Q: The target is a DUF538 domain-containing protein from Mesangiospermae.

Target sequence: MSQQVIANHRENAEVYTDPVVCKQKSLELLKEINMPNGLLPLEDIVEVGRNPETGFVWLKQNKAKEHKFKKIGKLVWYDTEVTAFVEDRRMKKLTGVKSKEILIWVTLSDITISDPESKKISFGTPTGLSRSFPVSAFEEEEEEEKEEKEEEKK

Starting minibinder: DIEEELEWLFEYFERVSTEALESILAELREELKKLSEDDIEMREIDFEQMDKVIYLLEEHRRARQ

In silico complex, binder last:
């Protein structure tokens, strides 16, 4: 499924496969579309692609990952292939991401910040139902400061 | 809040197809069948929450019959 869509958008795409570059490009993507930098907390990204004409992006990792967003108490699952069509403050037709609602994994298909002044980010399902959370729950700006502080302590 | 989570799930279950609802229920029952007493204790799984989710699923299934 996702492999076919990726193949269809790979021509004219910018594709990166070096893990360090892939992580950097994923963070640059989020910044360019005005999304919080911790929204895609993937650690072992082995490929990132972006088709600037269609807005299609994909991220591949070696293993699926579960990540807990502690500020909101939500567990989110990221598959080995995460894809979306991106535009400013929106990821559409999202694939490869699920949130755990009590005991049920619910597929997410849309991530949107409709009003940046509200400081809210919304996660939508294919059925149209959505939930909103503070954008700050998905920011990792302290990660860079923590690395500097740890180096200084040594 | 657990009650807010259950209310959201109620709305979610109303919107999924009947086939999706049956698939969710079957998968949840299979997952519970695989859990040992040790796994449940180690994962801090709340039996009351499980019963509430299963009850909601069964209720939505009945409403569609």
């Amino acid at each position: 499924m996702s492999q076919q869509v990726i193949a269809n958008h790979r021509e004219n795409a910018e594709v990166y496969t070096d893990p360090v570059v892939c992580k950097q490009k994923s963070l640059e993507l989020l910044k360019e579309i005005n999304m919080p930098n911790g929204l895609l907390p993937l650690e072992d990204i082995v490929e990132v692609g972006r088709n600037p004409e269609t807005g299609f992006v994909w991220l591949k990792q070696n293993k699926a990952k579960e990540h807990k967003f502690k500020k909101i108490g939500k567990l989110v699952w990221y598959d080995t292939e995460v894809t979306a069509f991106v535009e400013d403050r929106r990821m559409k037709k999202l694939t490869g991401v699920k949130s755990k609602e009590i005991l049920i994994w619910v597929t997410l298909s849309d991530i949107t910040i409709s009003d940046p002044e509200s400081k809210k980010i919304s996660f939508g399902t294919p059925t149209g139902l959505s939930r909103s959370f503070p954008v700050s729950a998905f920011e990792e700006e302290e990660e860079e400061e923590k690395e500097e502080k740890e180096e200084e302590k040594k | 809040d657990i009650e807010e989570e259950l209310e959201w799930l109620f709305e979610y279950f109303e919107r999924v197809s009947t086939e999706a609802l049956e698939s969710i229920l079957a998968e949840l029952r299979e997952e519970l069948k695989k859990l040992s007493e040790d796994d449940i204790e180690m994962r801090e799984i709340d039996f009351e929450q499980m019963d509430k989710v299963i009850y909601l699923l069964e209720e939505h299934r009945r409403a569609r019959q």

A: All structures and binding outcomes here are predictions drawn from modelled interfaces, not measurements.

Q: What does R15→W do in the binder's first helix?

A: It is predicted to weaken binding greatly. R15 lies against the target's T127 and L129, and with tryptophan the binder has no reliably modelled placement. A rigid double ring may not fit where a slender, flexible arginine does.

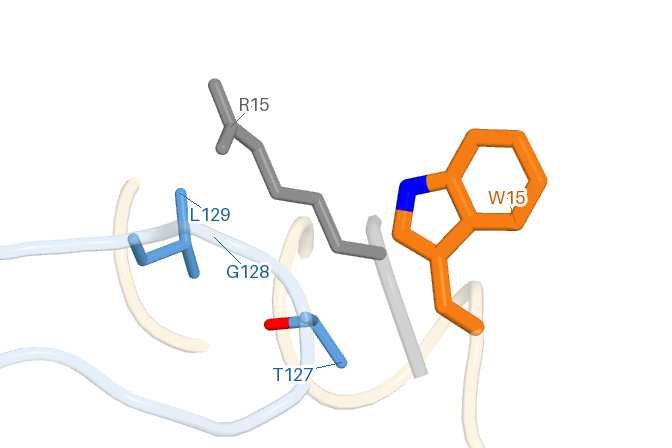
R15→W beside target T127, G128 and L129, with the old side chain gray, the new one orange and target residues blue. Each close-up shows one of several predicted models, with close polar atoms joined by dashes; the description keeps to bonds found in a majority of the models.

Q: How do L6→Q in helix 1 and L28→V in helix 2 fare together?

A: The mutant underperforms the starting design in silico. The leucines meet a hydrophobic target loop, L6 at I102 and L28 at L103, and the mutant's position is uncertain. Glutamine adds polarity and valine shortens the reach, so either could be responsible.

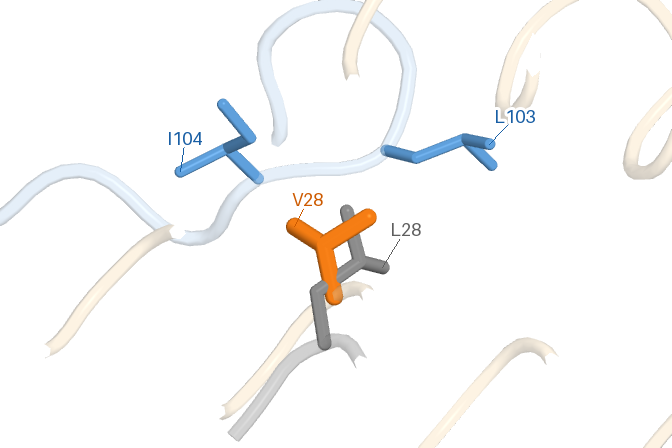
L28→V near target L103 and I104.

Q: And V53→E, in helix 3?

A: This mutant is predicted to bind more weakly. V53 rests against the target's I102 and I104, while the glutamate version finds no dependable docking. Putting a charge against those oily side chains is probably costly.

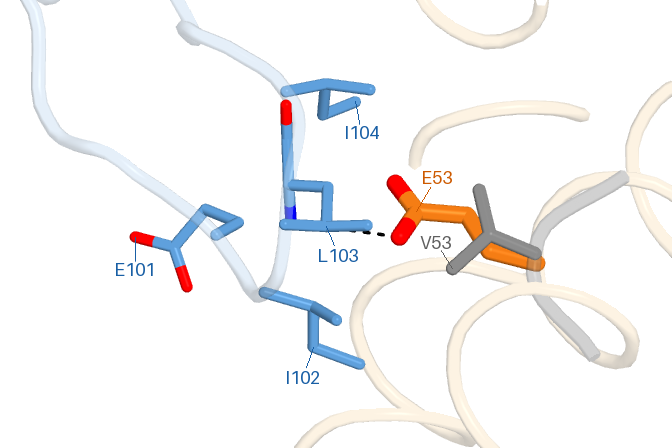
V53→E with target E101, I102, L103 and I104.

Q: What about I2→L with L6→A, both in helix 1?

A: The pair is expected to reduce affinity sharply. Both original residues touch the target's I102, and the new contacts cannot be assigned with confidence. Alanine removes much of a hydrophobic side chain and leucine reshapes another, but their effects cannot be separated.

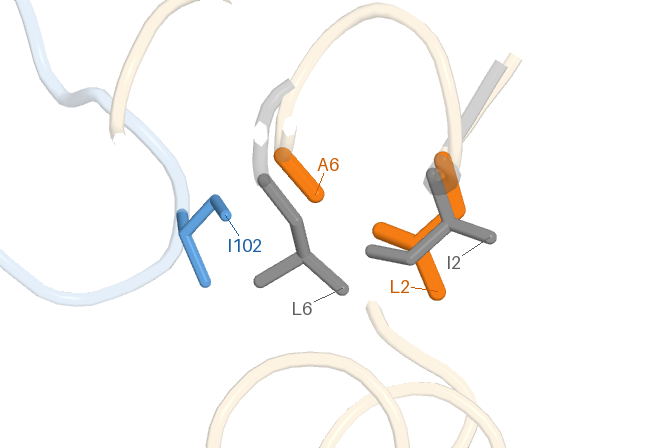
L6→A and I2→L beside target I102.

Q: What happens with A20→E in helix 2?

A: Predicted binding stays about the same. Neither residue keeps a lasting contact with the target, which likely explains why the charge is tolerated. The starting design remains the best design so far.

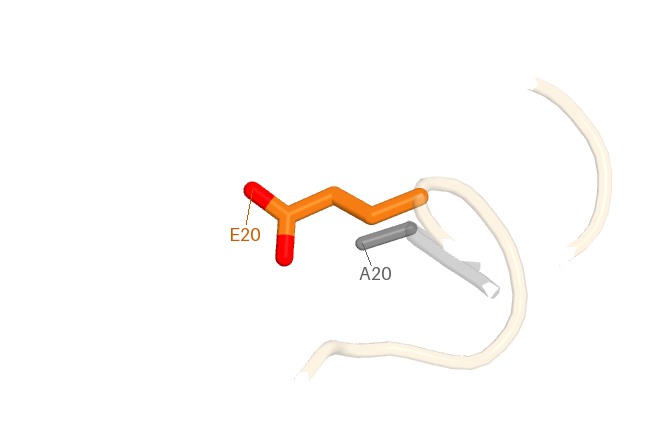
A20→E, with no target residue near enough to draw.

Q: How does L9→Q in helix 1 compare?

A: It underperforms in silico. L9 sits against the target's E101 and I102, and with glutamine the arrangement of the complex is unclear. An amide is probably a poor substitute for leucine's nonpolar surface beside I102.

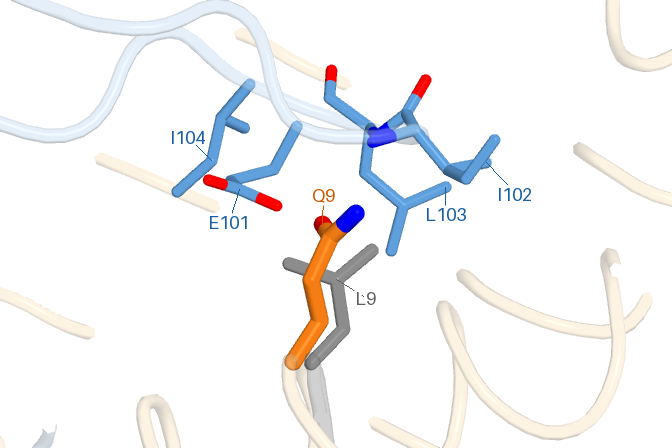
L9→Q among target E101, I102, L103 and I104.

Q: What if E5→L and W8→L are combined in that helix?

A: The mutant is predicted to bind far more weakly, and it lacks a trustworthy bound structure. The binder's E5 forms salt bridges with the target's K74 and R131 and touches I102. W8 spreads across target E101, V106, T125, L129 and R131, and hydrogen-bonds to the backbone of S130. Leucine offers neither the charge nor the broad ring and its hydrogen-bond donor, so either loss could matter.

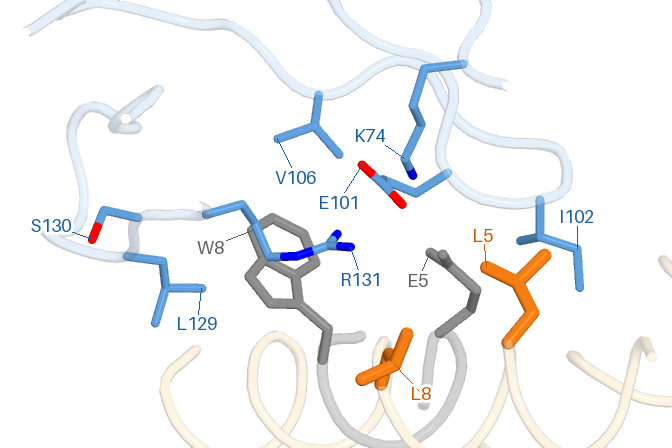
W8→L and E5→L with target K74, E101, I102, V106, L129, S130 and R131.

Q: Next are V16→G, in the loop after helix 1, and M50→I, in helix 3. What do they do?

A: Together they are predicted to weaken binding substantially. V16 only grazes the target's T127, M50 leans on its L103, and the mutant cannot be placed reliably. Glycine might loosen the loop, or branched isoleucine might fit less well than flexible methionine.

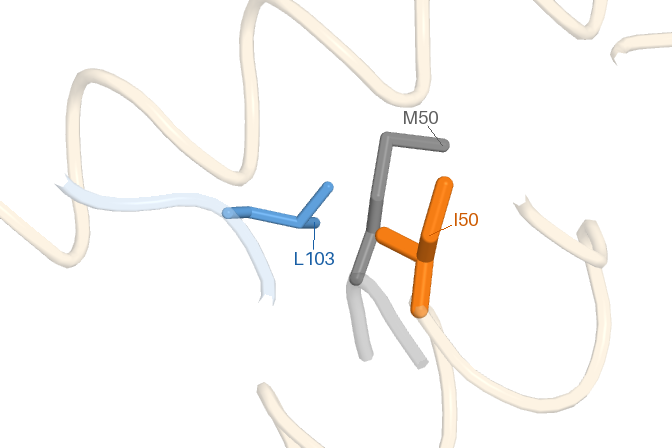
M50→I beside target L103.

Q: Returning to position 9, what about L9→H?

A: This swap is expected to reduce affinity. Leucine's contacts with target E101 and I102 give way to an uncertain docking. Histidine and glutamine differ in shape but are both polar, which suggests that this position prefers a hydrophobic side chain.

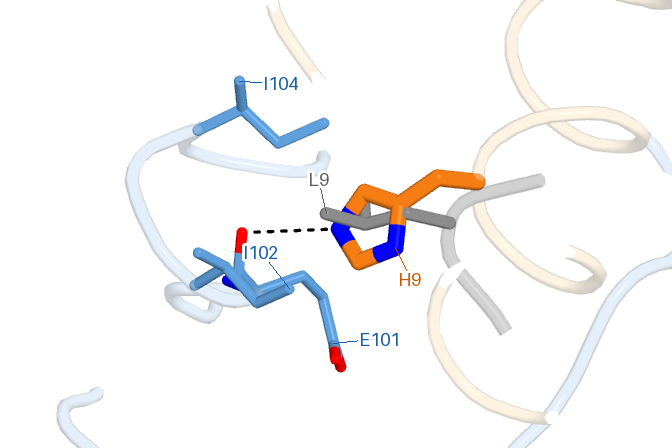
L9→H with target E101, I102 and I104.

Q: How do E5→D in helix 1 and K33→A in helix 2 perform?

A: The mutant outperforms the starting design in silico and becomes the best design so far, so both swaps carry forward. Like E5, D5 forms salt bridges with target K74 and R131, touches I102 and lies near the like-charged E101. Position 33 has no persistent target contact before or after. A shorter acid may hold the salt bridges with less flexibility, or alanine may stabilize the helix, but the unchanged contacts do not settle it.

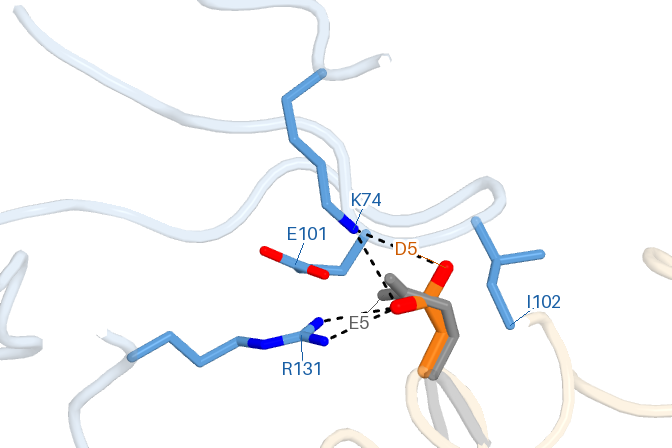
E5→D with target K74, E101, I102 and R131.

Q: What does E19→K in helix 2 add to that design?

A: Expected affinity is essentially unchanged, and the swap is left out. Neither side chain engages the target consistently, so the reversed charge probably has little to act on.

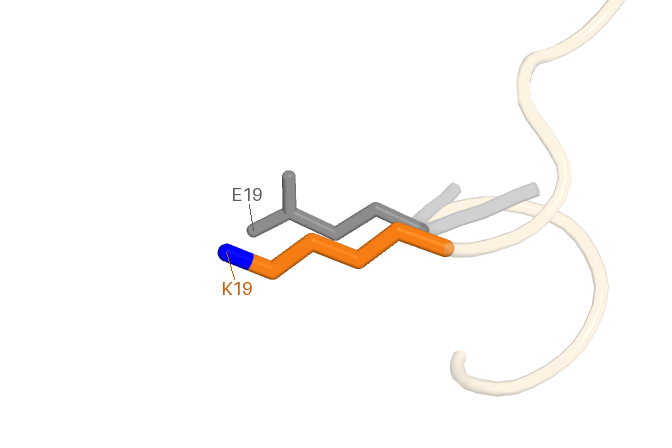
E19→K, with no target residue close enough to show.

Q: And D46→A, in helix 3?

A: It is predicted to bind much more tightly, and it joins the earlier two swaps in the best design so far. Both aspartate and alanine only skim the target's L103, but contacts shift elsewhere. In binder helix 2, E27 now meets target I104 and hydrogen-bonds to the backbone of W105, while E31 reaches L103. In helix 3, M50 leaves target L103, and V53 leaves I102 and I104. Removing a charge beside the hydrophobic loop plausibly lets the binder settle differently.

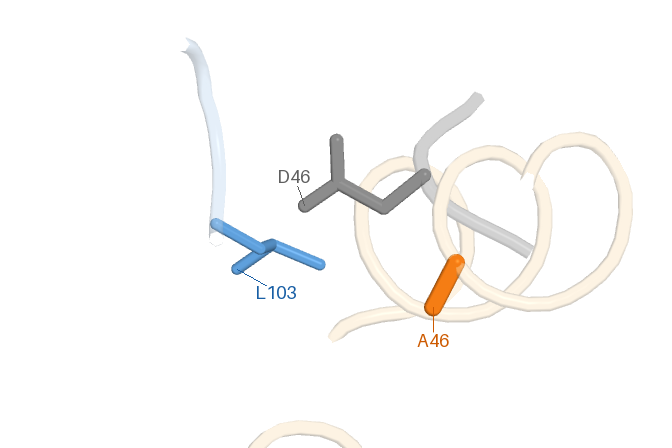
D46→A near target L103, with the old binder laid onto the new pose.

Q: What comes of W8→F in helix 1 with Y55→K in helix 3?

A: The mutant performs about level with the best design so far in silico, and neither swap is kept. F8 retains target E101, L129 and R131, but loses V106, T125 and the hydrogen bond to S130. Position 55 stays off the interface. The smaller aromatic ring appears to cover enough of the site, at least in this pairing.

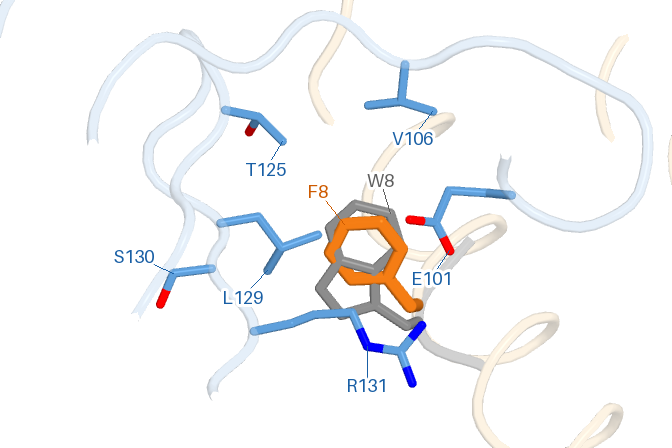
W8→F with target E101, V106, T125, L129, S130 and R131.

Q: What about E4→L, near the start of helix 1?

A: It makes no real difference to predicted binding. E4 brushes the target's R131, and leucine gives up that contact. Unlike its neighbor D5, this acid seems to contribute little.

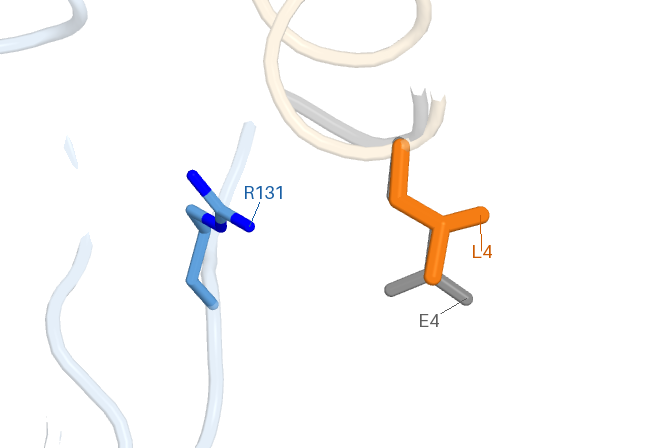
E4→L near target R131.

Q: How does E11→R in the same helix fare?

A: Affinity is expected to hold steady. E11 lies along the target's L129, which arginine touches only lightly. Neither the charge nor the closeness of this contact appears critical.

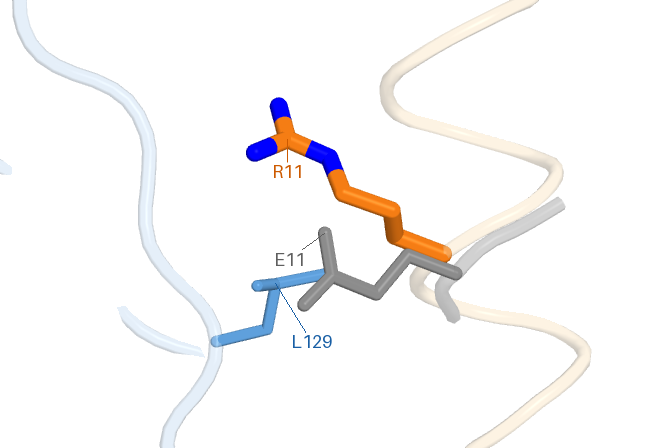
E11→R beside target L129.

Q: What if W8→F is paired with Y12→N, one helical turn along?

A: The mutant is predicted to bind about as tightly as the best design so far. F8 touches target E101, T125, L129 and R131, without tryptophan's V106 contact or S130 hydrogen bond. Y12 covers target V106, T125 and L129, whereas N12 keeps L129 and hydrogen-bonds to T127. The binder's R15 also gains a hydrogen bond to the T127 backbone, and its L28 loses target L103. The new polar contacts may offset the lost packing.

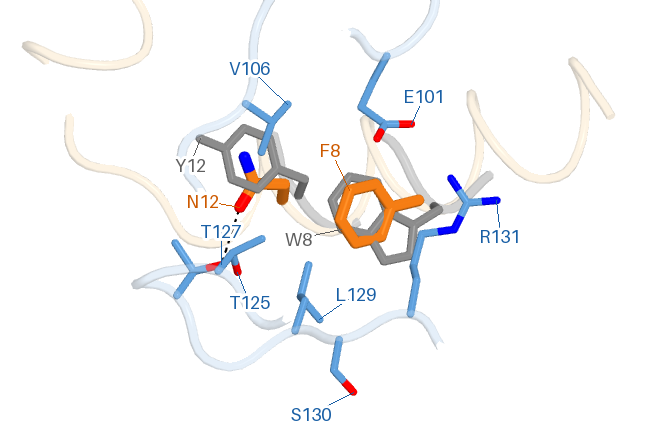
W8→F and Y12→N with target E101, V106, T125, T127, L129, S130 and R131.

Q: And L28→V by itself, in helix 2?

A: Predicted binding hardly moves. L28 presses against target L103 and I104, and the shorter valine only just reaches them. This hints that L6→Q caused the earlier loss when the two were paired, although the binder's sequence and contacts have since changed.

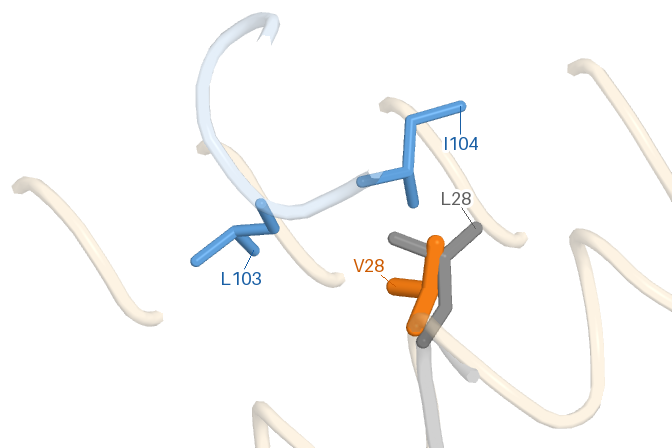
L28→V alongside target L103 and I104.

Q: What do L6→F in helix 1 and I45→P in helix 3 do?

A: They underperform by a wide margin in silico. F6 still meets the target's I102, but P45 makes only glancing contact where isoleucine sits against that residue. The binder's Q49 gains contact with I102, and its W8 now also rests against target S130. Proline lacks the backbone NH that a helix uses, making distortion a plausible cause, though crowding by phenylalanine cannot be excluded.

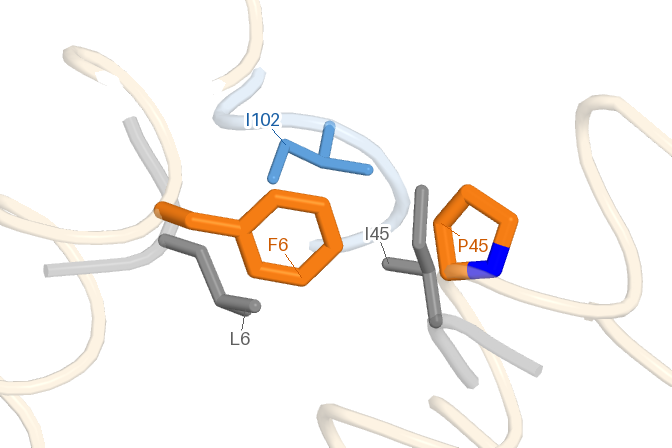
L6→F and I45→P around target I102.

Q: Which design is best overall?

A: The one carrying E5→D, K33→A and D46→A. It is predicted to bind far more tightly than the start, and its interface is modelled with confidence.

Final sequence: DIEEDLEWLFEYFERVSTEALESILAELREELAKLSEDDIEMREIAFEQMDKVIYLLEEHRRARQ

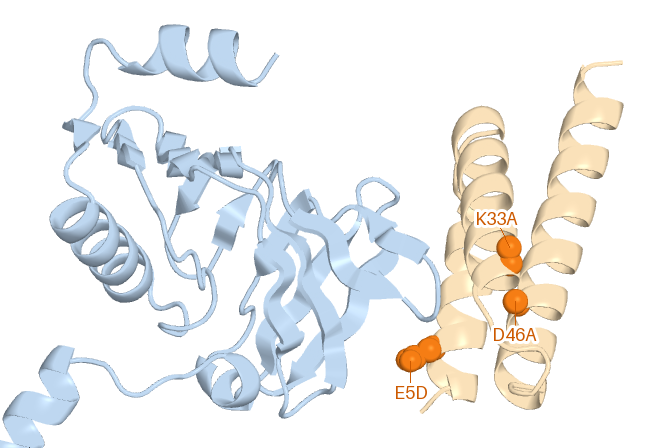
The final complex, with the target pale blue, the binder pale orange and side chains that differ from the start as orange spheres.

Q: What does this target want from a binder?

A: The predictions favor nonpolar cover for the target's I102, L103 and I104. Binder L6 and I45 meet I102, M42 and L28 meet L103, and L9, F13, I24 and L28 meet I104. The binder's E27 and E31 add contact along this stretch, with E27 hydrogen-bonding to the target's W105 backbone. Alanine is strongly favored over aspartate at binder position 46.

On the neighboring surface, the predictions favor an acid at binder position 5, facing target K74 and R131, and an aromatic ring at 8, against target E101, L129 and R131. Phenylalanine there and asparagine at 12 are tolerated in the combinations tried, while flexible arginine suits position 15 beside target T127 and L129. Binder positions 4, 11, 19 and 20 accept changes of charge, and 28 accepts valine in the final background.

The swaps to avoid are tryptophan at 15, polar residues at 9 and, at least in the starting arrangement, glutamate at 53. Replacing L6, removing the acid at 5 along with the ring at 8, combining glycine at 16 with isoleucine at 50, and putting proline in helix 3 also look risky, though that evidence comes only from paired swaps.